Side-chain changes in a nanobody against a PemK/MazF toxin

Our target is a bacterial PemK/MazF family toxin from a type II toxin-antitoxin system.

Target sequence: MRRIVRGEVWIVDLGYQGKIRPCVVISQEPEDIDRDLRTVAPFTTQPRRSRFEVPLDVPALSREKSVVDAQNLMTTTSSKFLRKVGRLSGVQLDEVCAAARAWLEL

Starting nanobody, numbered sequentially rather than by an antibody scheme: QVQLQESGGGLVQPGGSLRLSCAASGFPFSDYIMSWVRQAPGEGREWVSYISDTGDSKYYARSVKGRFTIARDNVKNTLYLLMDSLKSDDTAVYYCARYDIDNYDSDGFKHWGQGTQVTVSS

Computed backbone of the complex, before any changes:
């Protein structure tokens, strides 16, 4: 059984065009009664200097490709998660989640 | 040095089947997401399928879903594509590719095989 834990960085299939990319898991793990869903924030190589973007230092990525787009939140099933490639520190995760909360006004 | 060698292509009639193989060497195959990509004459490259490092997660382009099956053997370092119900639109050179995460902005694949030709015609 594969666990997909909040703060982990995974390569995820985000749907149309067959493109897969690294994403940060920001949702908690579902229990048996919950739907098999995870919400992620994808990395982007086309940053706009938005306040909802978070530059990170992720060992598996070069620096210019290590920006999370916390505005572009996506929810999908565990079957779309292809490979775990790392895990954010608590501080990094807090930054991503703060940007997502700001975007959503929560 | 990363080496990927595809085989199993050929000429087949519509409705037929083929099994492609890709022999991998020069890297720890079981650590990598692998993919099949195809290119028809005069067209750009189209992602066909990819498979997680363990083989537990698989993705198929909508155009092949239900007809193609991707698989891997991490003991033999071999990637497979079983193609059923072939159509003329499936005619293309099929490439085996290794996903490199730092190339996700260019479809994520930096290392490719030489390709194997699949031709579907009556």
């Amino acid at each position: 059984m594969r666990r997909i834990v909040r703060g982990e960085v995974w390569i995820v299939d985000l749907g149309y065009q067959g493109k897969i990319r690294p994403c940060v898991v920001i949702s908690q793990e579902p229990e048996d009664i919950d739907r098999d869903l995870r919400t992620v924030a994808p990395f982007t190589t086309q940053p706009r200097r938005s306040r909802f973007e978070v530059p990170l230092d992720v060992p598996a990525l070069s620096r210019e490709k290590s920006v999370v787009d916390a505005q572009n939140l996506m929810t999908t099933t565990s079957s779309k998660f292809l490979r775990k490639v790392g895990r954010l520190s608590g501080v990094q995760l807090d930054e991503v989640c703060a940007a997502a909360r700001a975007w959503l006004e929560l | 040095q990363v080496q990927l060698q595809e085989s199993g292509g050929g000429l087949v009639q519509p409705g037929g089947s083929l099994r492609l193989s890709c022999a991998a060497s020069g890297f720890p195959f079981s650590d990598y997401i692998m993919s099949w990509v195809r290119q028809a004459p005069g067209e750009g490259r189209e992602w066909v399928s990819y498979i997680s490092d363990t083989g537990d997660s698989k993705y198929y382009a909508r155009s092949v879903k239900g007809r193609f099956t991707i698989a891997r053997d991490n003991v033999k370092n071999t990637l497979y594509l079983l193609m059923d119900s072939l159509k003329s639109d499936d005619t293309a050179v099929y490439y085996c590719a290794r996903y490199d995460i730092d190339n996700y902005d260019s479809d994520g694949f930096k290392h490719w095989g030489q390709g194997t030709q699949v031709t579907v015609s009556s």

Every structure and every verdict on binding here comes from computation, and none has been measured.

Our first mutant carries Y50H and D53K in CDR2, and the pair is predicted to be severely damaging. In the starting nanobody, Tyr50 rests on the toxin's Ile20 and Asp53 lies against its Arg83. The mutant finds no reliable binding pose. Placing lysine beside arginine may cause repulsion, but we cannot separate the two changes.

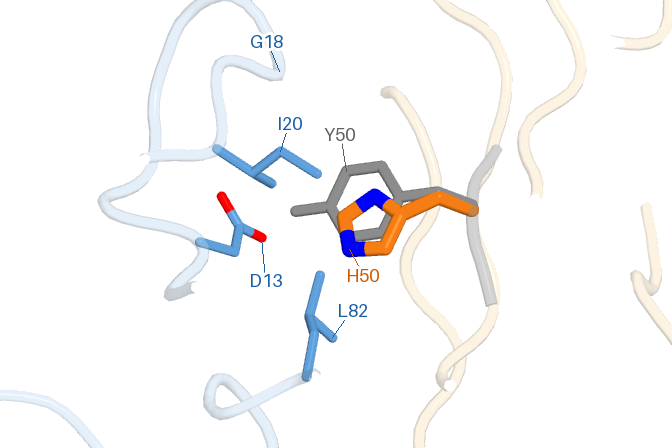
Y50H laid onto the earlier pose, with the old side chain gray, the new one orange, and toxin Asp13, Gly18, Ile20 and Leu82 blue. These views use one predicted model apiece and draw its polar contacts as dashes; a bond that most other predictions lack is treated as absent in the text.

With Y104W in CDR3, the modelled interface improves. Both rings lie against the toxin's Arg21, Pro22, Phe43, Thr44 and Thr45. Tryptophan keeps a hydrogen bond to the backbone of toxin Lys65, although it gives up another to Thr44 and the contact with Leu61. Its broader ring probably covers this patch better. This mutant becomes the current lead.

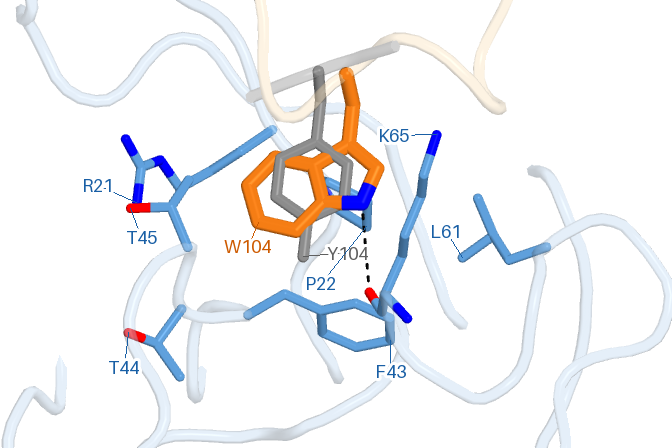
Y104W among toxin Arg21, Pro22, Phe43, Thr44 and Thr45.

Next come Y99F, N103Y and W104Y, and the modelled interface deteriorates sharply. Phe99 lacks the hydroxyl that bonded to the backbone of toxin Ile20, Tyr103 finds no lasting partner, and nanobody Asp105 stops packing against toxin Lys65. Tyr104 makes extra hydrogen bonds, but they do not rescue the combination.

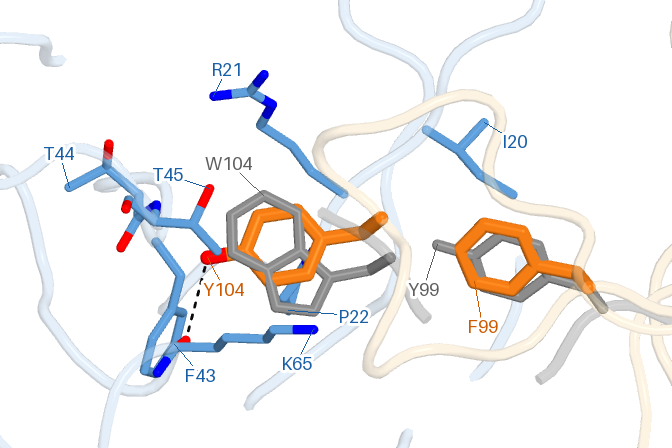
W104Y and Y99F with toxin Ile20, Pro22, Phe43 and Lys65.

S52T is predicted to be damaging. Threonine still touches toxin Leu82, but nanobody Ile33, Asp53 and Ser57 lose contacts with toxin Ile20, Arg83 and Ser79, respectively. The added methyl group may nudge its neighbours out of place.

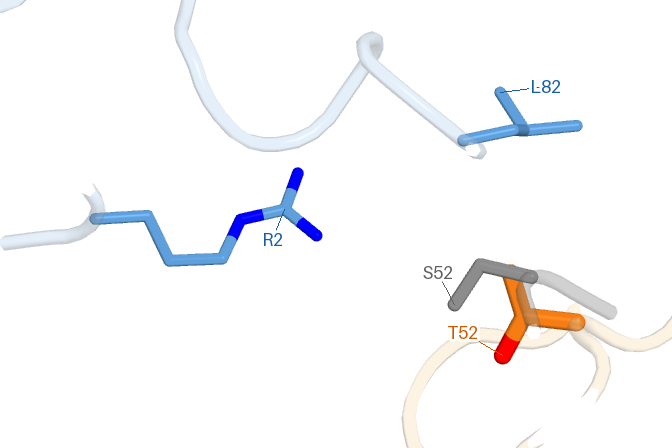
S52T beside toxin Arg2 and Leu82.

When T54D and D102L arrive together, the modelled interface deteriorates. Asp54 gains a salt bridge to toxin Arg2, while Leu102 trades hydrogen bonds with toxin Ser62 and Lys65 for packing against Leu61. Nanobody Tyr99 and Trp104 also lose their bonds to the toxin backbone, and these losses seem to outweigh the gains.

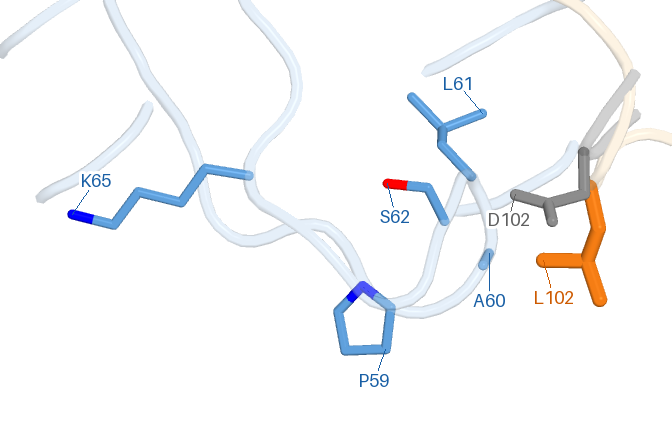
D102L near toxin Leu61, Ser62 and Lys65.

The pair T54I and I101V is predicted to be advantageous. Thr54 only grazes toxin Arg2, whereas Ile54 packs against it, and nanobody Asp56 now forms a salt bridge with that arginine. Arginine has a hydrocarbon stem as well as a charged tip, so it can accept both partners. Val101 keeps the hydrophobic contacts with toxin Ile11, Leu61 and Val85, although nanobody Asp102 loses its hydrogen bonds. Neither change can be credited alone, and both enter the current lead.

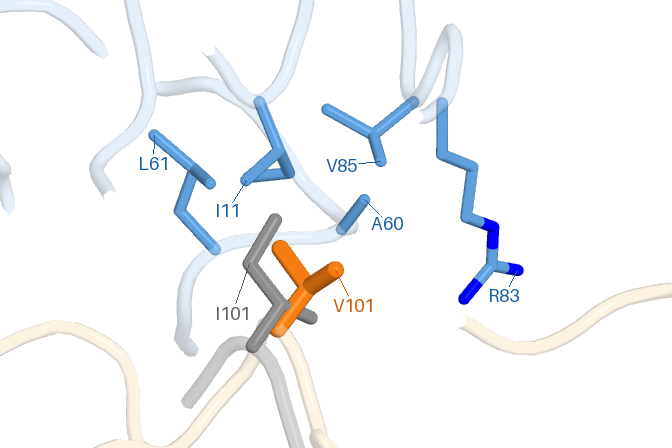
I101V with toxin Ile11, Leu61 and Val85.

Now take I33W, D102F and W104L, a set predicted to be severely damaging. No dependable pose remains. Ile33 normally sits among toxin Ile11, Ile20, Leu82 and Arg83, where tryptophan may be too bulky, and position 104 loses its broad ring at the same time.

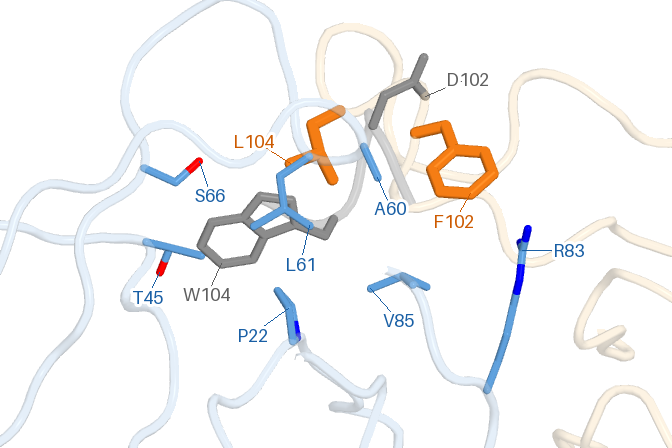
W104L and D102F laid onto the earlier pose, near toxin Pro22, Thr45, Ala60 and Leu61.

The modelled interface deteriorates with V101I, D102L and W104Y. Ile101 has the same partners as valine, and Leu102 reaches toxin Leu61 and Lys65. Tyr104 also gains Lys65 but lets go of toxin Arg21 and Thr44, while nanobody Tyr59 stops packing against toxin Asp13. That lost packing may account for the decline.

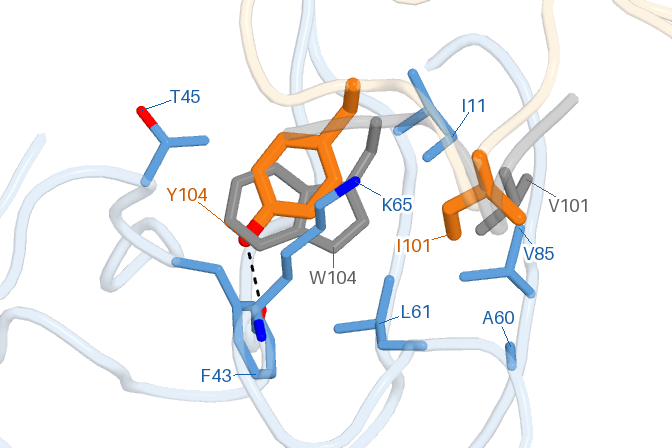
W104Y and V101I with toxin Ile11, Phe43, Leu61 and Lys65.

W104L by itself is predicted to be highly damaging. The nanobody no longer settles into a trustworthy pose. Leucine is hydrophobic too, so we can infer that this part of the toxin calls for the size and flat face of a ring.

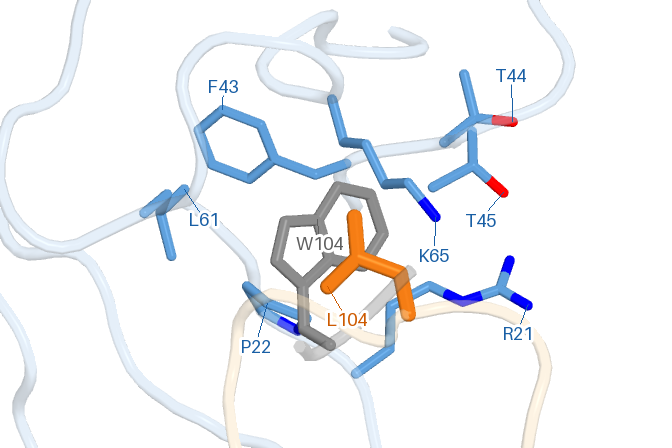
W104L with toxin Arg21, Pro22, Phe43 and Leu61.

With W104Q, the modelled interface deteriorates steeply. Glutamine leaves the whole patch that tryptophan covered and touches only toxin Lys65, to whose backbone nanobody Asn103 now bonds. A slim polar side chain appears to be a poor substitute for the ring.

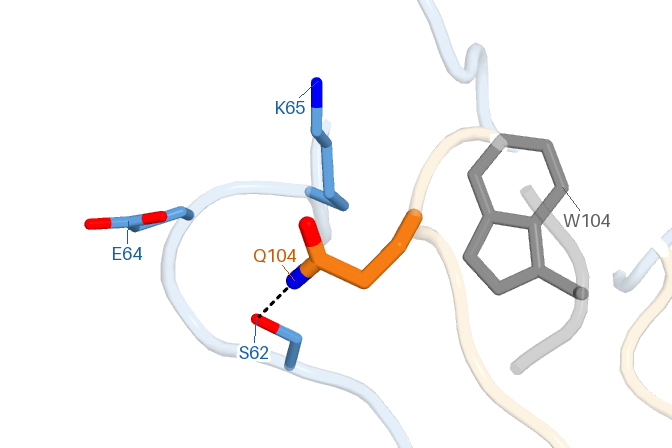
W104Q, with the old nanobody laid onto the new pose, near toxin Ser62, Glu64 and Lys65.

Y99F alone is predicted to be advantageous, and it joins the current lead. The ring still lies on toxin Ile11 and Ile20, and nanobody Tyr59 gains a hydrogen bond to toxin Asp13. When we met this change earlier, it had two companions and cost a hydrogen bond. By now Tyr99 no longer makes that bond, so removing an unpaired hydroxyl beside two isoleucines plausibly helps.

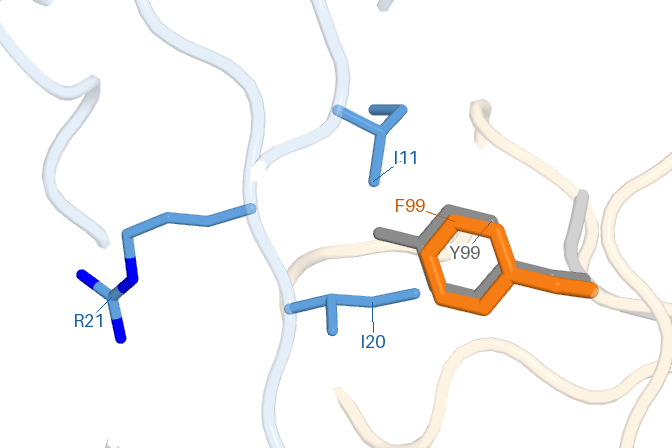
Y99F beside toxin Ile11, Ile20 and Arg21.

For Y32L, D53G and S57T together, the modelled interface deteriorates greatly. Asp53 has been holding toxin Arg2 by a salt bridge, Leu82 through the backbone and Arg83 by packing, and glycine keeps none of this. Thr57 loses the bond to the backbone of toxin Ser79, while position 32 stays marginal. Nanobody Ser52 and Ile54 also lose their packing, which suggests that CDR2 loosens as a whole.

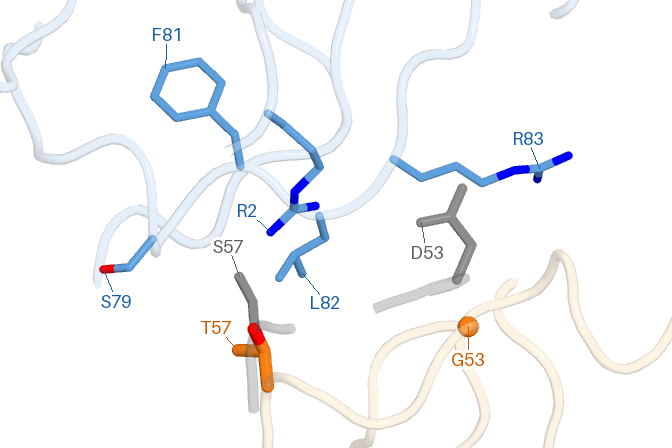
S57T and D53G with toxin Arg2, Ser79, Leu82 and Arg83.

D31E in CDR1 is predicted to be tolerated, with essentially no difference. This position bonds to toxin Arg83 through its own backbone, so side-chain length probably matters little. The current lead keeps Asp31.

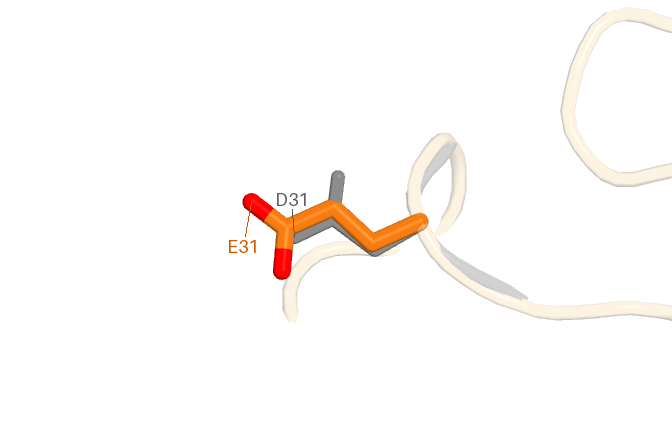
D31E, with no toxin residue near enough to draw.

Combine Y50F, D105T and S106Q, and the modelled interface improves. Phe50 stays on toxin Ile20 but releases Gly18. Thr105 keeps toxin Thr45 and gives up the salt bridge to Lys65, and Gln106 has no persistent partner. Nanobody Trp104 gains packing against toxin Leu61, yet the contacts do not fully explain the improvement. All three changes pass into the current lead.

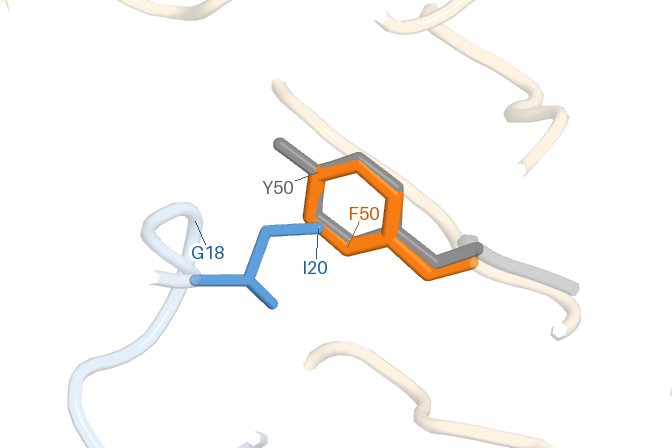
Y50F beside toxin Gly18 and Ile20.

The mutant with D31Y, F50H and Y59F is predicted to be strongly damaging. Tyr31 preserves the backbone bond to toxin Arg83, and His50 even adds a bond to toxin Gly18. Phe59, however, loses hydrogen bonds to toxin Asp13 and the backbone of Tyr16 and Gln17, and nanobody Ser57 and Arg62 lose bonds as well. The missing hydroxyl is a likely contributor, though it is never tested alone.

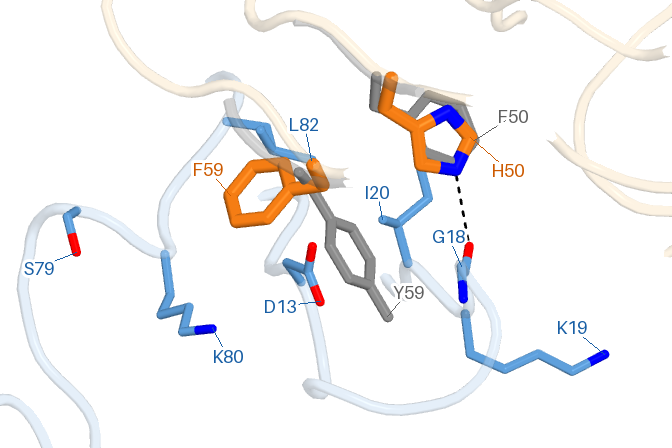
Y59F and F50H with toxin Asp13, Gly18, Ile20, Lys80 and Leu82.

Under S52D, the modelled interface deteriorates drastically, leaving no credible pose. Serine fits against toxin Leu82, where a larger, charged group is presumably hard to bury. Taken with the threonine result, this points to a tight space.

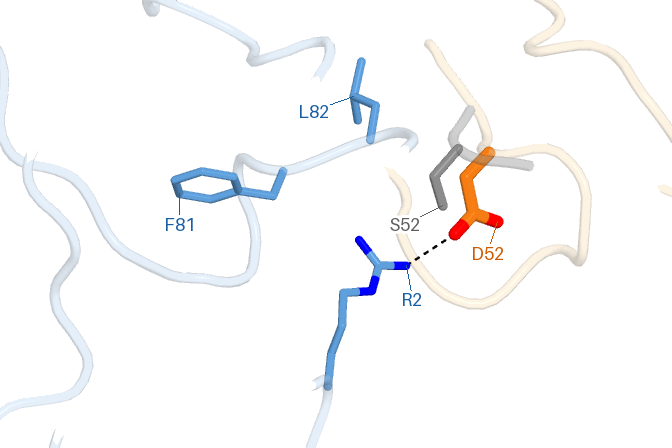
S52D near toxin Arg2, Phe81 and Leu82.

W104Y on its own is predicted to be severely damaging. Tryptophan spans the toxin patch from Arg21 and Pro22 to Phe43 and Leu61, and with tyrosine no reliable pose emerges. The starting nanobody does dock with Tyr104, so the intervening changes may have made the design more dependent on the larger ring.

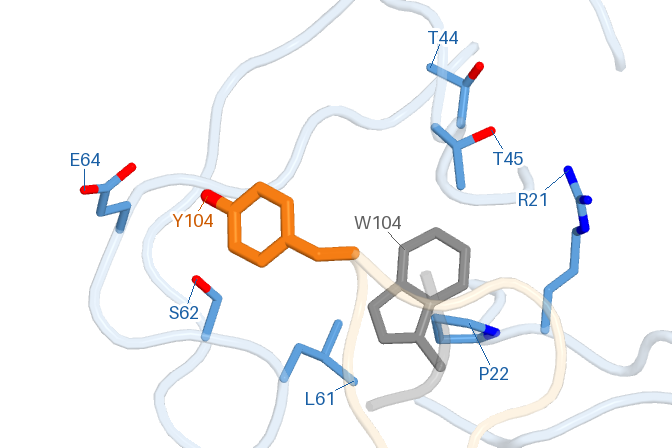
W104Y laid onto the earlier pose, near toxin Arg21, Pro22, Thr45 and Leu61.

The best design overall therefore carries Y50F, T54I, Y99F, I101V, Y104W, D105T and S106Q. Its interface is modelled with confidence and is predicted to be far better than the one we began with.

Final sequence: QVQLQESGGGLVQPGGSLRLSCAASGFPFSDYIMSWVRQAPGEGREWVSFISDIGDSKYYARSVKGRFTIARDNVKNTLYLLMDSLKSDDTAVYYCARFDVDNWTQDGFKHWGQGTQVTVSS

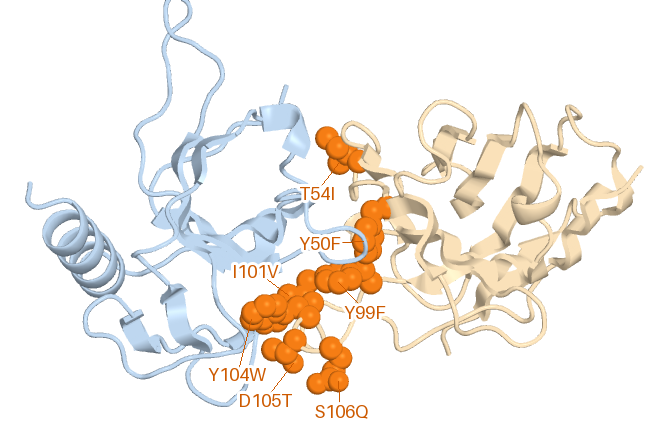
The final complex, with the toxin pale blue, the nanobody pale orange and the changed side chains as orange spheres.

So what does this toxin want from a binder? The predictions most clearly favor tryptophan at nanobody position 104, spread across toxin Arg21, Pro22, Phe43 to Thr45 and Leu61. Beside it they favor a hydrophobic group of nanobody residues, Ile33, Phe50, Phe99 and Val101, covering the surface around toxin Ile11 and Ile20. In CDR2, the preferred design keeps a small Ser52 against toxin Leu82, surrounds toxin Arg2 with Asp53, Ile54 and Asp56, and uses Ser57 and Tyr59 for hydrogen bonds.

The predictions argue against leucine, glutamine or tyrosine at 104, and against extra bulk or a negative charge at 52. Replacing Asp53 or Tyr59, enlarging Ile33, or introducing His50 or Leu102 also looks unfavorable, although that evidence comes only from combined changes. And before trimming a tyrosine to phenylalanine, check what its hydroxyl is doing in the design at hand, because its modelled role can shift as the neighbours change.